A tyrosine near the very start of the target chain marked one end of this binding site, on a strand whose backbone was open to pairing. The target was HisH, a subunit of imidazole glycerol phosphate synthase from Staphylococcus, and the binder was a 72-residue minibinder. All structures and effects on binding were computed rather than measured, so they may be mistaken.

Target sequence: GYEVVVSNNQNIIDQAETIILPGVGHFKDAMSEIKRLNLDAILAKNTDKKMIGICLGMQLMYEYSDEGDASGLGFIPGNISRIQTEYPVPHLGWNNLVSKHPMLNQDVYFVHSYQAPMSENVIAYAQYGTDIPAIVQFNNYIV

Starting binder: GEEEFVALVAQAIAILAKQEDPDAADPEPAVEEDENGNPSRITLRFPDRNEEIVIEFDDDGEWRLVAVRRRN

In silico complex, binder last:
């Protein structure tokens, strides 16, 4: 079985094998909260662990976002930028995730104007005139 | 909101569980709420086995990380 705890406690995070960053909302506001709660320091001490970022949490793992002109956590190289597509922006509505992990091939609701770049860290993305990452996995921190 | 947070956390945990046991059926989430309507506990039941993963919340309502480790 698994022990799973939603917690900002450093001892609990330090003992984790995998850390999940979920989130919704605006990049800048989320990074402000992370810094206020000292979570950026807690996460930086634990980059040797698998980390899974989902939706906004996925974006926070990147270096910078044009949304609010804010620095991210910087675990994954790249910047979050406005979606470039012929379709309306923001990307609103249900869309299917595309993944080589079949359990991830399901519909997810999107409310996004900004996207991460595609990379080998992306384990699921949606198609909306371009590929829009939704879930990333950081499990390979090279020393 | 909170419903999306709960759904995303449940999805991520289900992914981890299936990596350990690829034959597991998709888990069924159940959410318990405190007296204020905030999630206090999420249970993921695997219907093809008599097994659950319990997700605990250590405090109310603030943005949080999720820590996962194996027991047993």
């Amino acid at each position: 079985g698994y022990e799973v705890v939603v917690s900002n406690n450093q001892n609990i995070i330090d003992q984790a094998e995998t850390i999940i960053l979920p989130g919704v909302g605006h990049f800048k506001d989320a990074m402000s909260e992370i810094k206020r709660l000292n979570l950026d320091a807690i996460l930086a001490k634990n980059t040797d662990k698998k980390m899974i970022g989902i939706c906004l949490g996925m974006q926070l793992m990147y270096e910078y976002s044009d949304e609010g002109d804010a620095s991210g956590l910087g675990f994954i190289p790249g910047n979050i930028s406005r979606i470039q597509t012929e379709y309306p922006v923001p990307h609103l509505g249900w869309n299917n995730l595309v993944s080589k992990h079949p359990m991830l091939n399901q519909d997810v609701y999107f409310v996004h104007s900004y996207q991460a770049p595609m990379s080998e860290n992306v384990i699921a993305y949606a198609q909306y005139g371009t590929d829009i990452p939704a879930i990333v996995q950081f499990n390979n921190y090279i020393v | 909101g909170e419903e999306e947070f709960v759904a995303l956390v449940a999805q991520a945990i289900a992914i981890l569980a299936k990596q350990e046991d690829p034959d597991a059926a998709d888990p069924e989430p159940a959410v318990e709420e405190d007296e204020n309507g905030n999630p206090s506990r999420i249970t993921l039941r695997f219907p093809d086995r008599n097994e659950e993963i319990v997700i605990e919340f250590d405090d109310d309502g603030e943005w949080r990380l999720v820590a996962v480790r194996r027991r047993n």

That tyrosine, target Y2, touched binder I53, V68 and R70. The binder's third and fourth strands hydrogen-bonded to the target backbone, while its first helix covered target I20, I52 and I54. Each design was made from the current lead, initially this starting binder, and compared with it.

The first design combined D58M with L65F and ranked worse. In the binder's loop, D58 had hydrogen-bonded to target S7, and L65 had nestled against target I13, L39 and L43. Methionine lacks aspartate's polar end, and phenylalanine may have been too bulky, but no reliable pose emerged to test either idea.

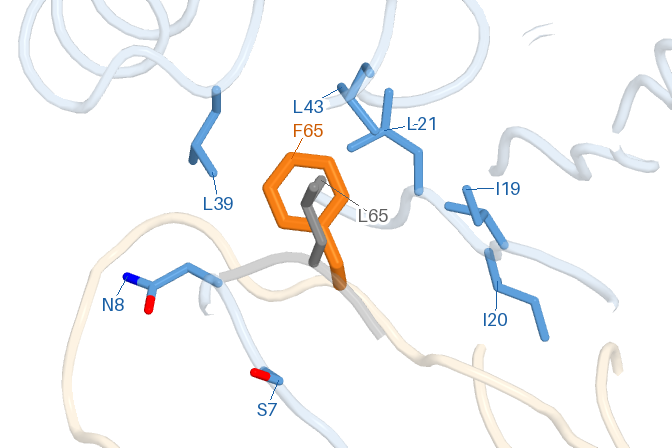
L65F near target S7, L39 and L43, with the old side chain gray, the new one orange and target residues blue. The close-ups each come from a single predicted structure, whose polar contacts are dashed; the discussion ignores those that don't recur across predictions.

E56I, on the binder's third strand, also underperformed in silico. E56 had paired with target V4 and V6 through its backbone, which isoleucine could in principle do equally well. The variant could not be placed with confidence, and the old contacts did not explain why.

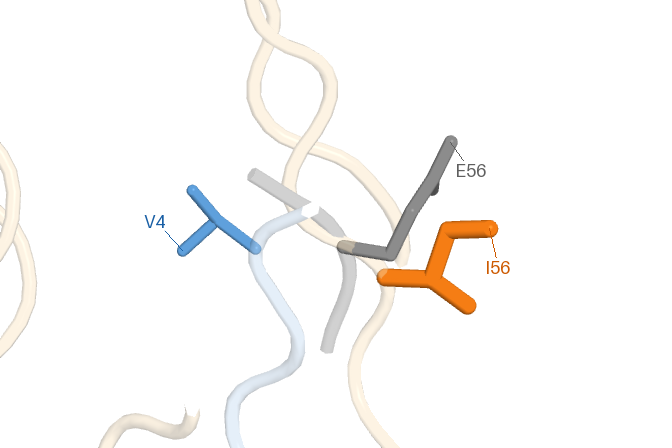
E56I beside target V4.

A67P with V68T was predicted to bind far worse. On the fourth strand, binder A67 had paired with target V5 and touched I12, while V68 lay among target Y2, V4, T18 and I20. Proline has no backbone amide hydrogen to donate, and threonine brings a hydroxyl into mostly nonpolar surroundings. Disrupted strand pairing was a plausible cause, though the pose was uncertain.

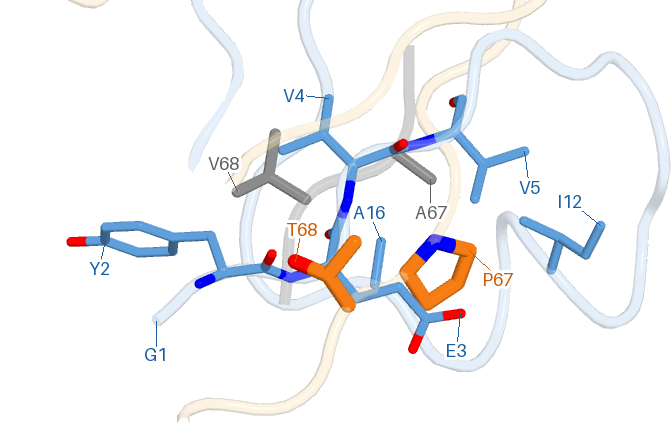
A67P and V68T, laid onto the earlier pose, near target Y2, V4, V5 and I12.

L16R together with F57R was expected to hurt greatly. Binder L16, in the helix, had rested on target T18 and I52, and F57, on the third strand, on target V6. No dependable pose was found, but putting charges at two hydrophobic contacts was probably costly.

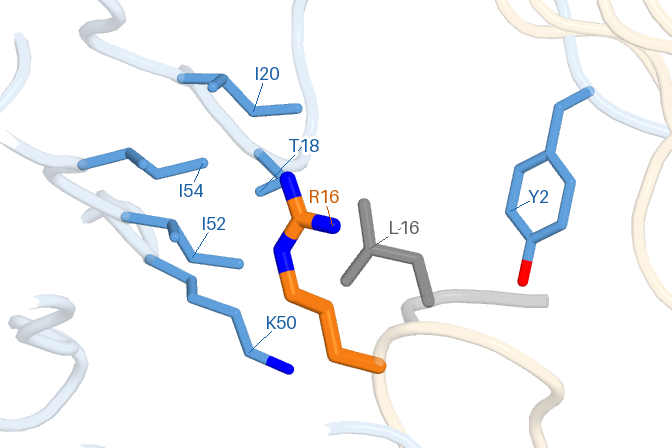
L16R, laid onto the earlier pose, near target Y2, T18 and I52.

E56R ranked about the same as the current lead and was not kept. Arginine preserved the backbone bonds to target V4 and V6. Since reversing the charge mattered so little, the position seemed to need no particular charge, although isoleucine had shown that it would not accept just anything.

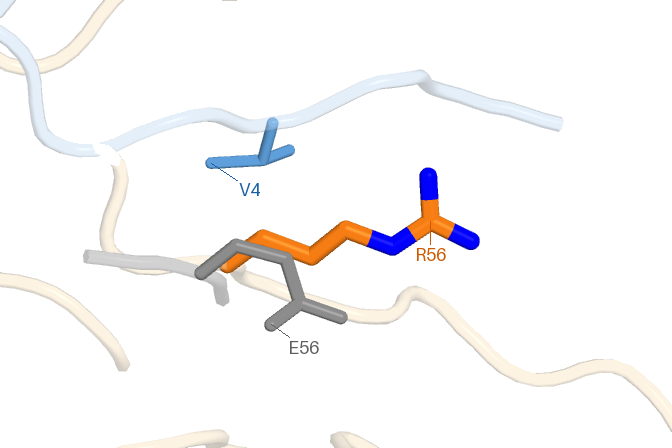
E56R next to target V4.

The pairing of I15T and E56Y was predicted to destabilize the complex. Binder I15 had leaned from the helix onto target L104, a contact less suited to a small, polar threonine. Tyrosine, like isoleucine, replaced the charge at binder position 56 with a largely nonpolar group. Without a trustworthy pose, either mutation could have been responsible.

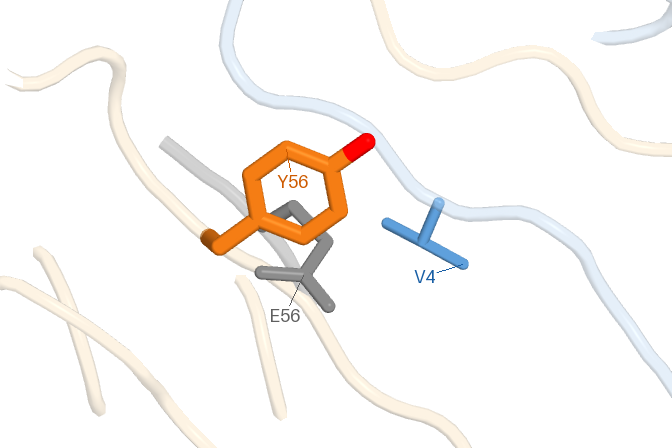
E56Y, laid onto the earlier pose, beside target V4.

F5L plus A67E ranked far worse. Binder F5, in the helix, had only grazed target V6 and P22, whereas A67 sat within the paired strands. The new pose was unresolved, but a longer, charged side chain beside target I12 looked the likelier problem.

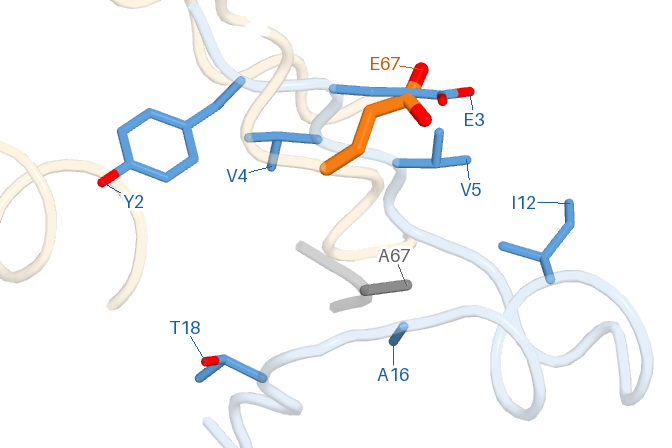
A67E, laid onto the earlier pose, near target V5 and I12.

A67W with R70K likewise underperformed by a wide margin in silico, and gave no credible pose. Tryptophan may have crowded target V5 and I12, while lysine may have altered binder R70's contact with target Y2. Three replacements for A67 had now fared badly, suggesting a need for a small residue with an ordinary backbone, though each had come with a second mutation.

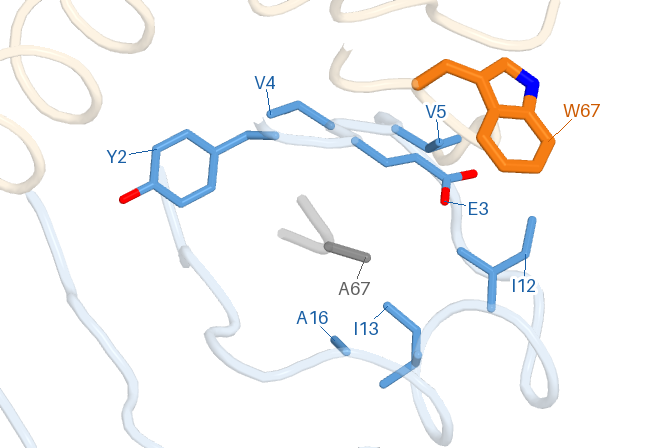
A67W, laid onto the earlier pose, near target V5, I12 and I13.

L8Q and W63M together were predicted to bind better, and this design became the current lead. In the binder's helix, Q8 kept leucine's contact with target I54, added P22 and hydrogen-bonded to the backbone of G23. Glutamine can pack with its stem while its tip satisfies a polar group. In the binder's loop, flexible M63 kept the backbone bond to target N8 and the contact with I34, but exchanged L60 for A30 and E33. Either mutation could have supplied the gain.

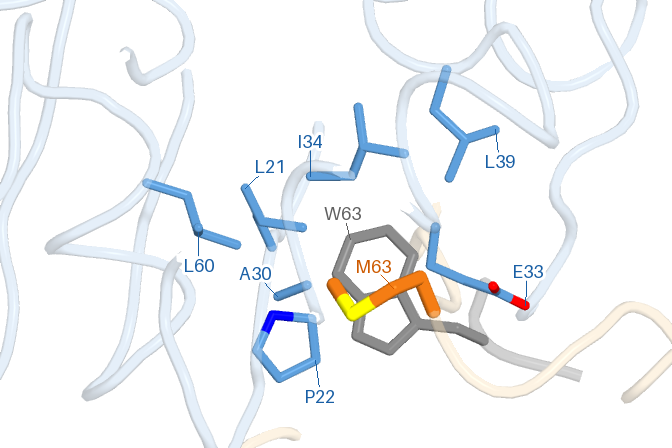
W63M among target A30, E33, I34 and L60.

E2D with D26P left the ranking essentially unchanged and was set aside. Binder position 2, in the helix, had no lasting target contact either way, and loop residue D26 had only brushed target M103. One backbone bond, from binder E56 to target V4, disappeared at no evident cost.

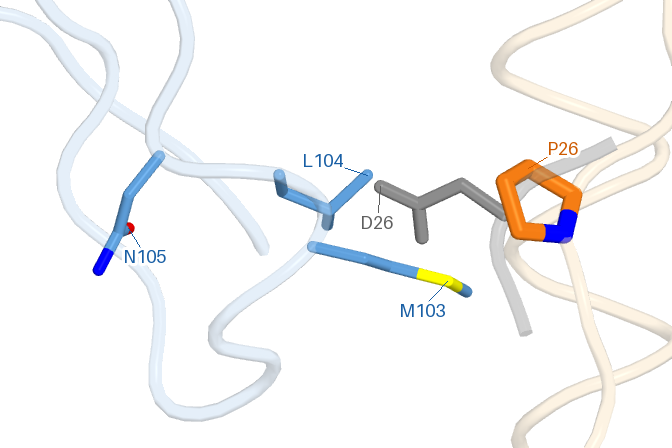
D26P near target M103, L104 and N105.

A design carrying E4A, A14N and D26P also ranked level with the current lead and was not retained. In the binder's helix, A4 gave up most of glutamate's contact with target V24, while N14 just reached target L104 and Q106. Binder P26 skimmed target Q106. Such marginal contacts may have been too light to matter.

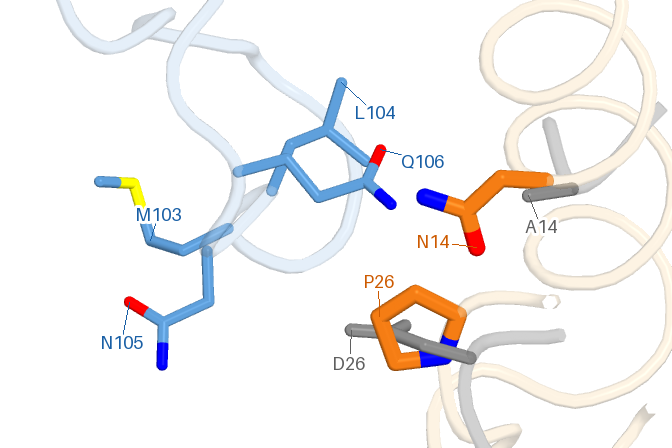
D26P and A14N near target M103, L104 and Q106.

A14N, I15L and A24V outperformed the current lead in silico, and all three were carried forward. Binder N14 lay against target M103, where alanine had made no steady contact. Binder position 15 shifted from target I123 and I135 to H101, M103 and L104, while loop position 24 stayed clear of the target. Leucine's different branching may have suited this patch, but its effect was not isolated.

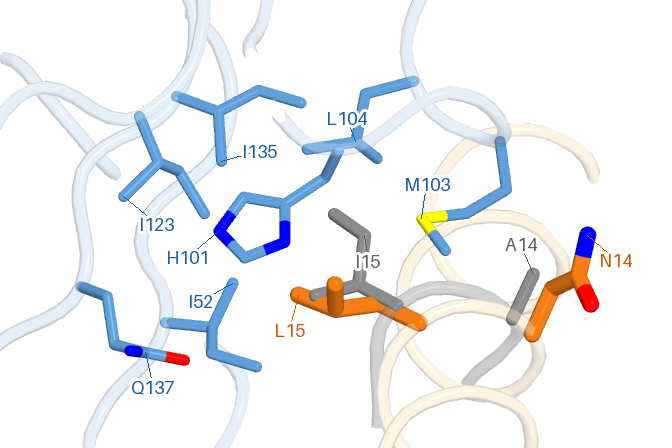
I15L and A14N near target H101, M103, L104 and I135.

F5Y with F57Y ranked worse. Both binder rings still met target V6, and Y5 still touched target P22, so the contacts offered no explanation. The added hydroxyls may have been unwelcome beside these nonpolar side chains.

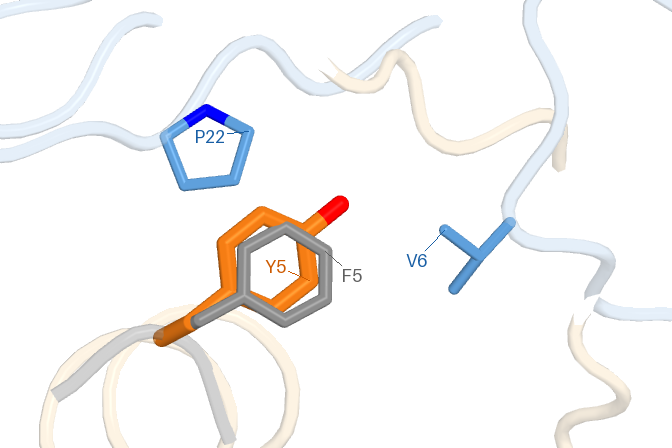
F5Y beside target V6 and P22.

Q11A was expected to help, and it gave the next lead. In the binder's helix, Q11 had pressed on target L104, whereas alanine only lightly touched target I54, L97, Q106 and V108. Binder E4, A7 and Q8 gained contacts with target Y109, W94 and C55, respectively, while binder N14, L15 and K18 left target M103. This lone mutation suggested that removing bulk let the helix settle more favorably.

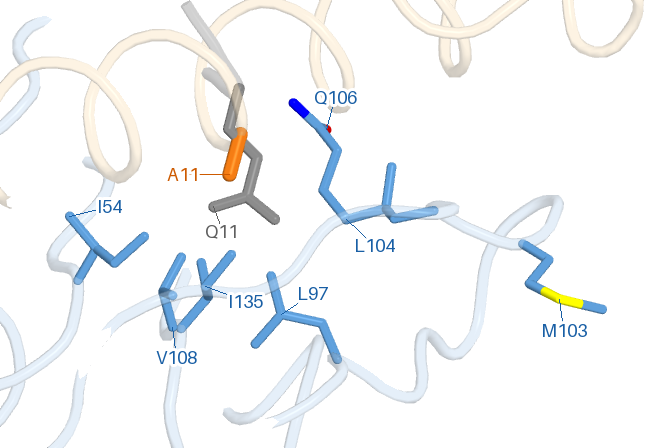
Q11A near target I54, L97, L104 and V108.

L16Y with R70S was predicted to destabilize the complex severely. Binder Y16 still met target T18 and I52, now packing on Y2 and hydrogen-bonding to T18. Binder S70 added a hydrogen bond to target E17 but lost arginine's contact with Y2. The helix also lost its recent contacts with target W94 and C55, perhaps displaced by the larger ring. New hydrogen bonds did not ensure a better design.

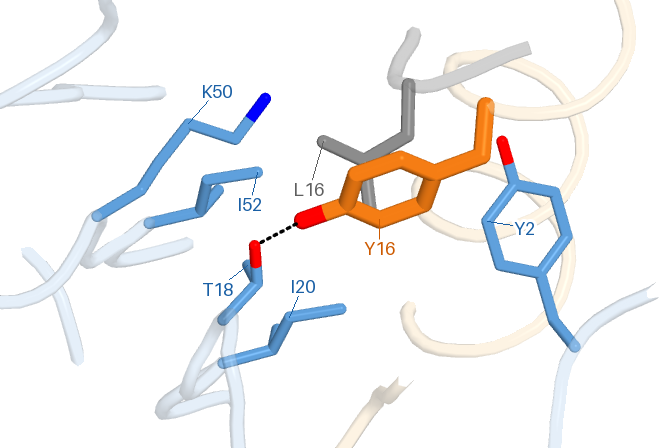
L16Y among target Y2, T18 and I52.

E56R combined with V68A ranked better, and both were kept. Binder R56 retained its backbone pairing and now lay against target V5. Binder A68 still paired with target E17 and T18 but shed valine's side-chain contacts, while binder L16 and E20 came to rest on target Y2, and L15 on target I52. E56R alone had been neutral on an earlier lead, so alanine may have made room for the helix, although V68A was never tested alone.

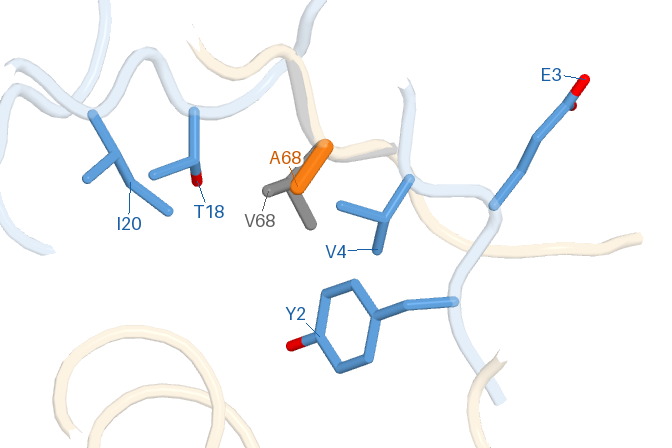
V68A near target Y2, V4, T18 and I20.

That design was the best overall, ranking far above the start with a confidently predicted interface. It carried L8Q, Q11A, A14N, I15L, A24V, E56R, W63M and V68A.

Final binder: GEEEFVAQVAAAINLLAKQEDPDVADPEPAVEEDENGNPSRITLRFPDRNEEIVIRFDDDGEMRLVAARRRN

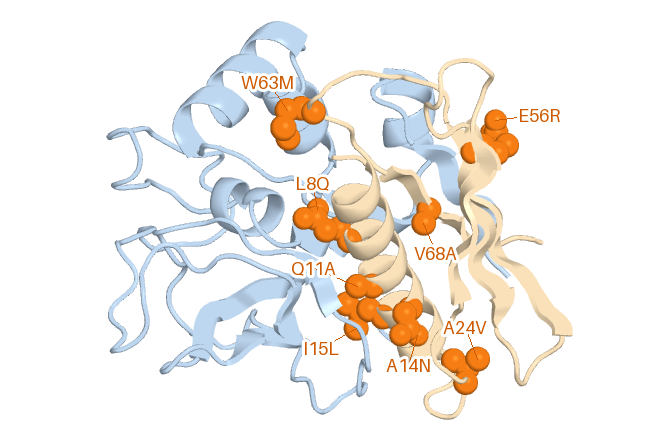
The whole final complex, with the target pale blue, the binder pale orange and side chains that differ from the start as orange spheres.

Taken together, the predictions favored a binder that paired its backbone with two stretches of the target, G1 to S7 and E17 to I20, using binder positions 56 to 59 and 65 to 71. Along that seam they favored alanine at 67 and 68, a charged residue at 56, aspartate at 58 beside target S7, and arginine at 70 against target Y2. Nonpolar F5, F57, M63 and L65 on the binder covered target V6, P22, I34 and L39.

In the binder's helix, the predictions favored glutamine at 8 to reach the backbone of target G23, a small residue at 11, and leucines at 15 and 16 against target I52. They disfavored isoleucine at binder position 56, proline, charge or bulk at 67, arginine or tyrosine at 16, and hydroxyls on the rings at 5 and 57. Apart from Q11A and the single mutations at 56, these preferences came from combined changes or from contacts in the final model, and so remained less certain.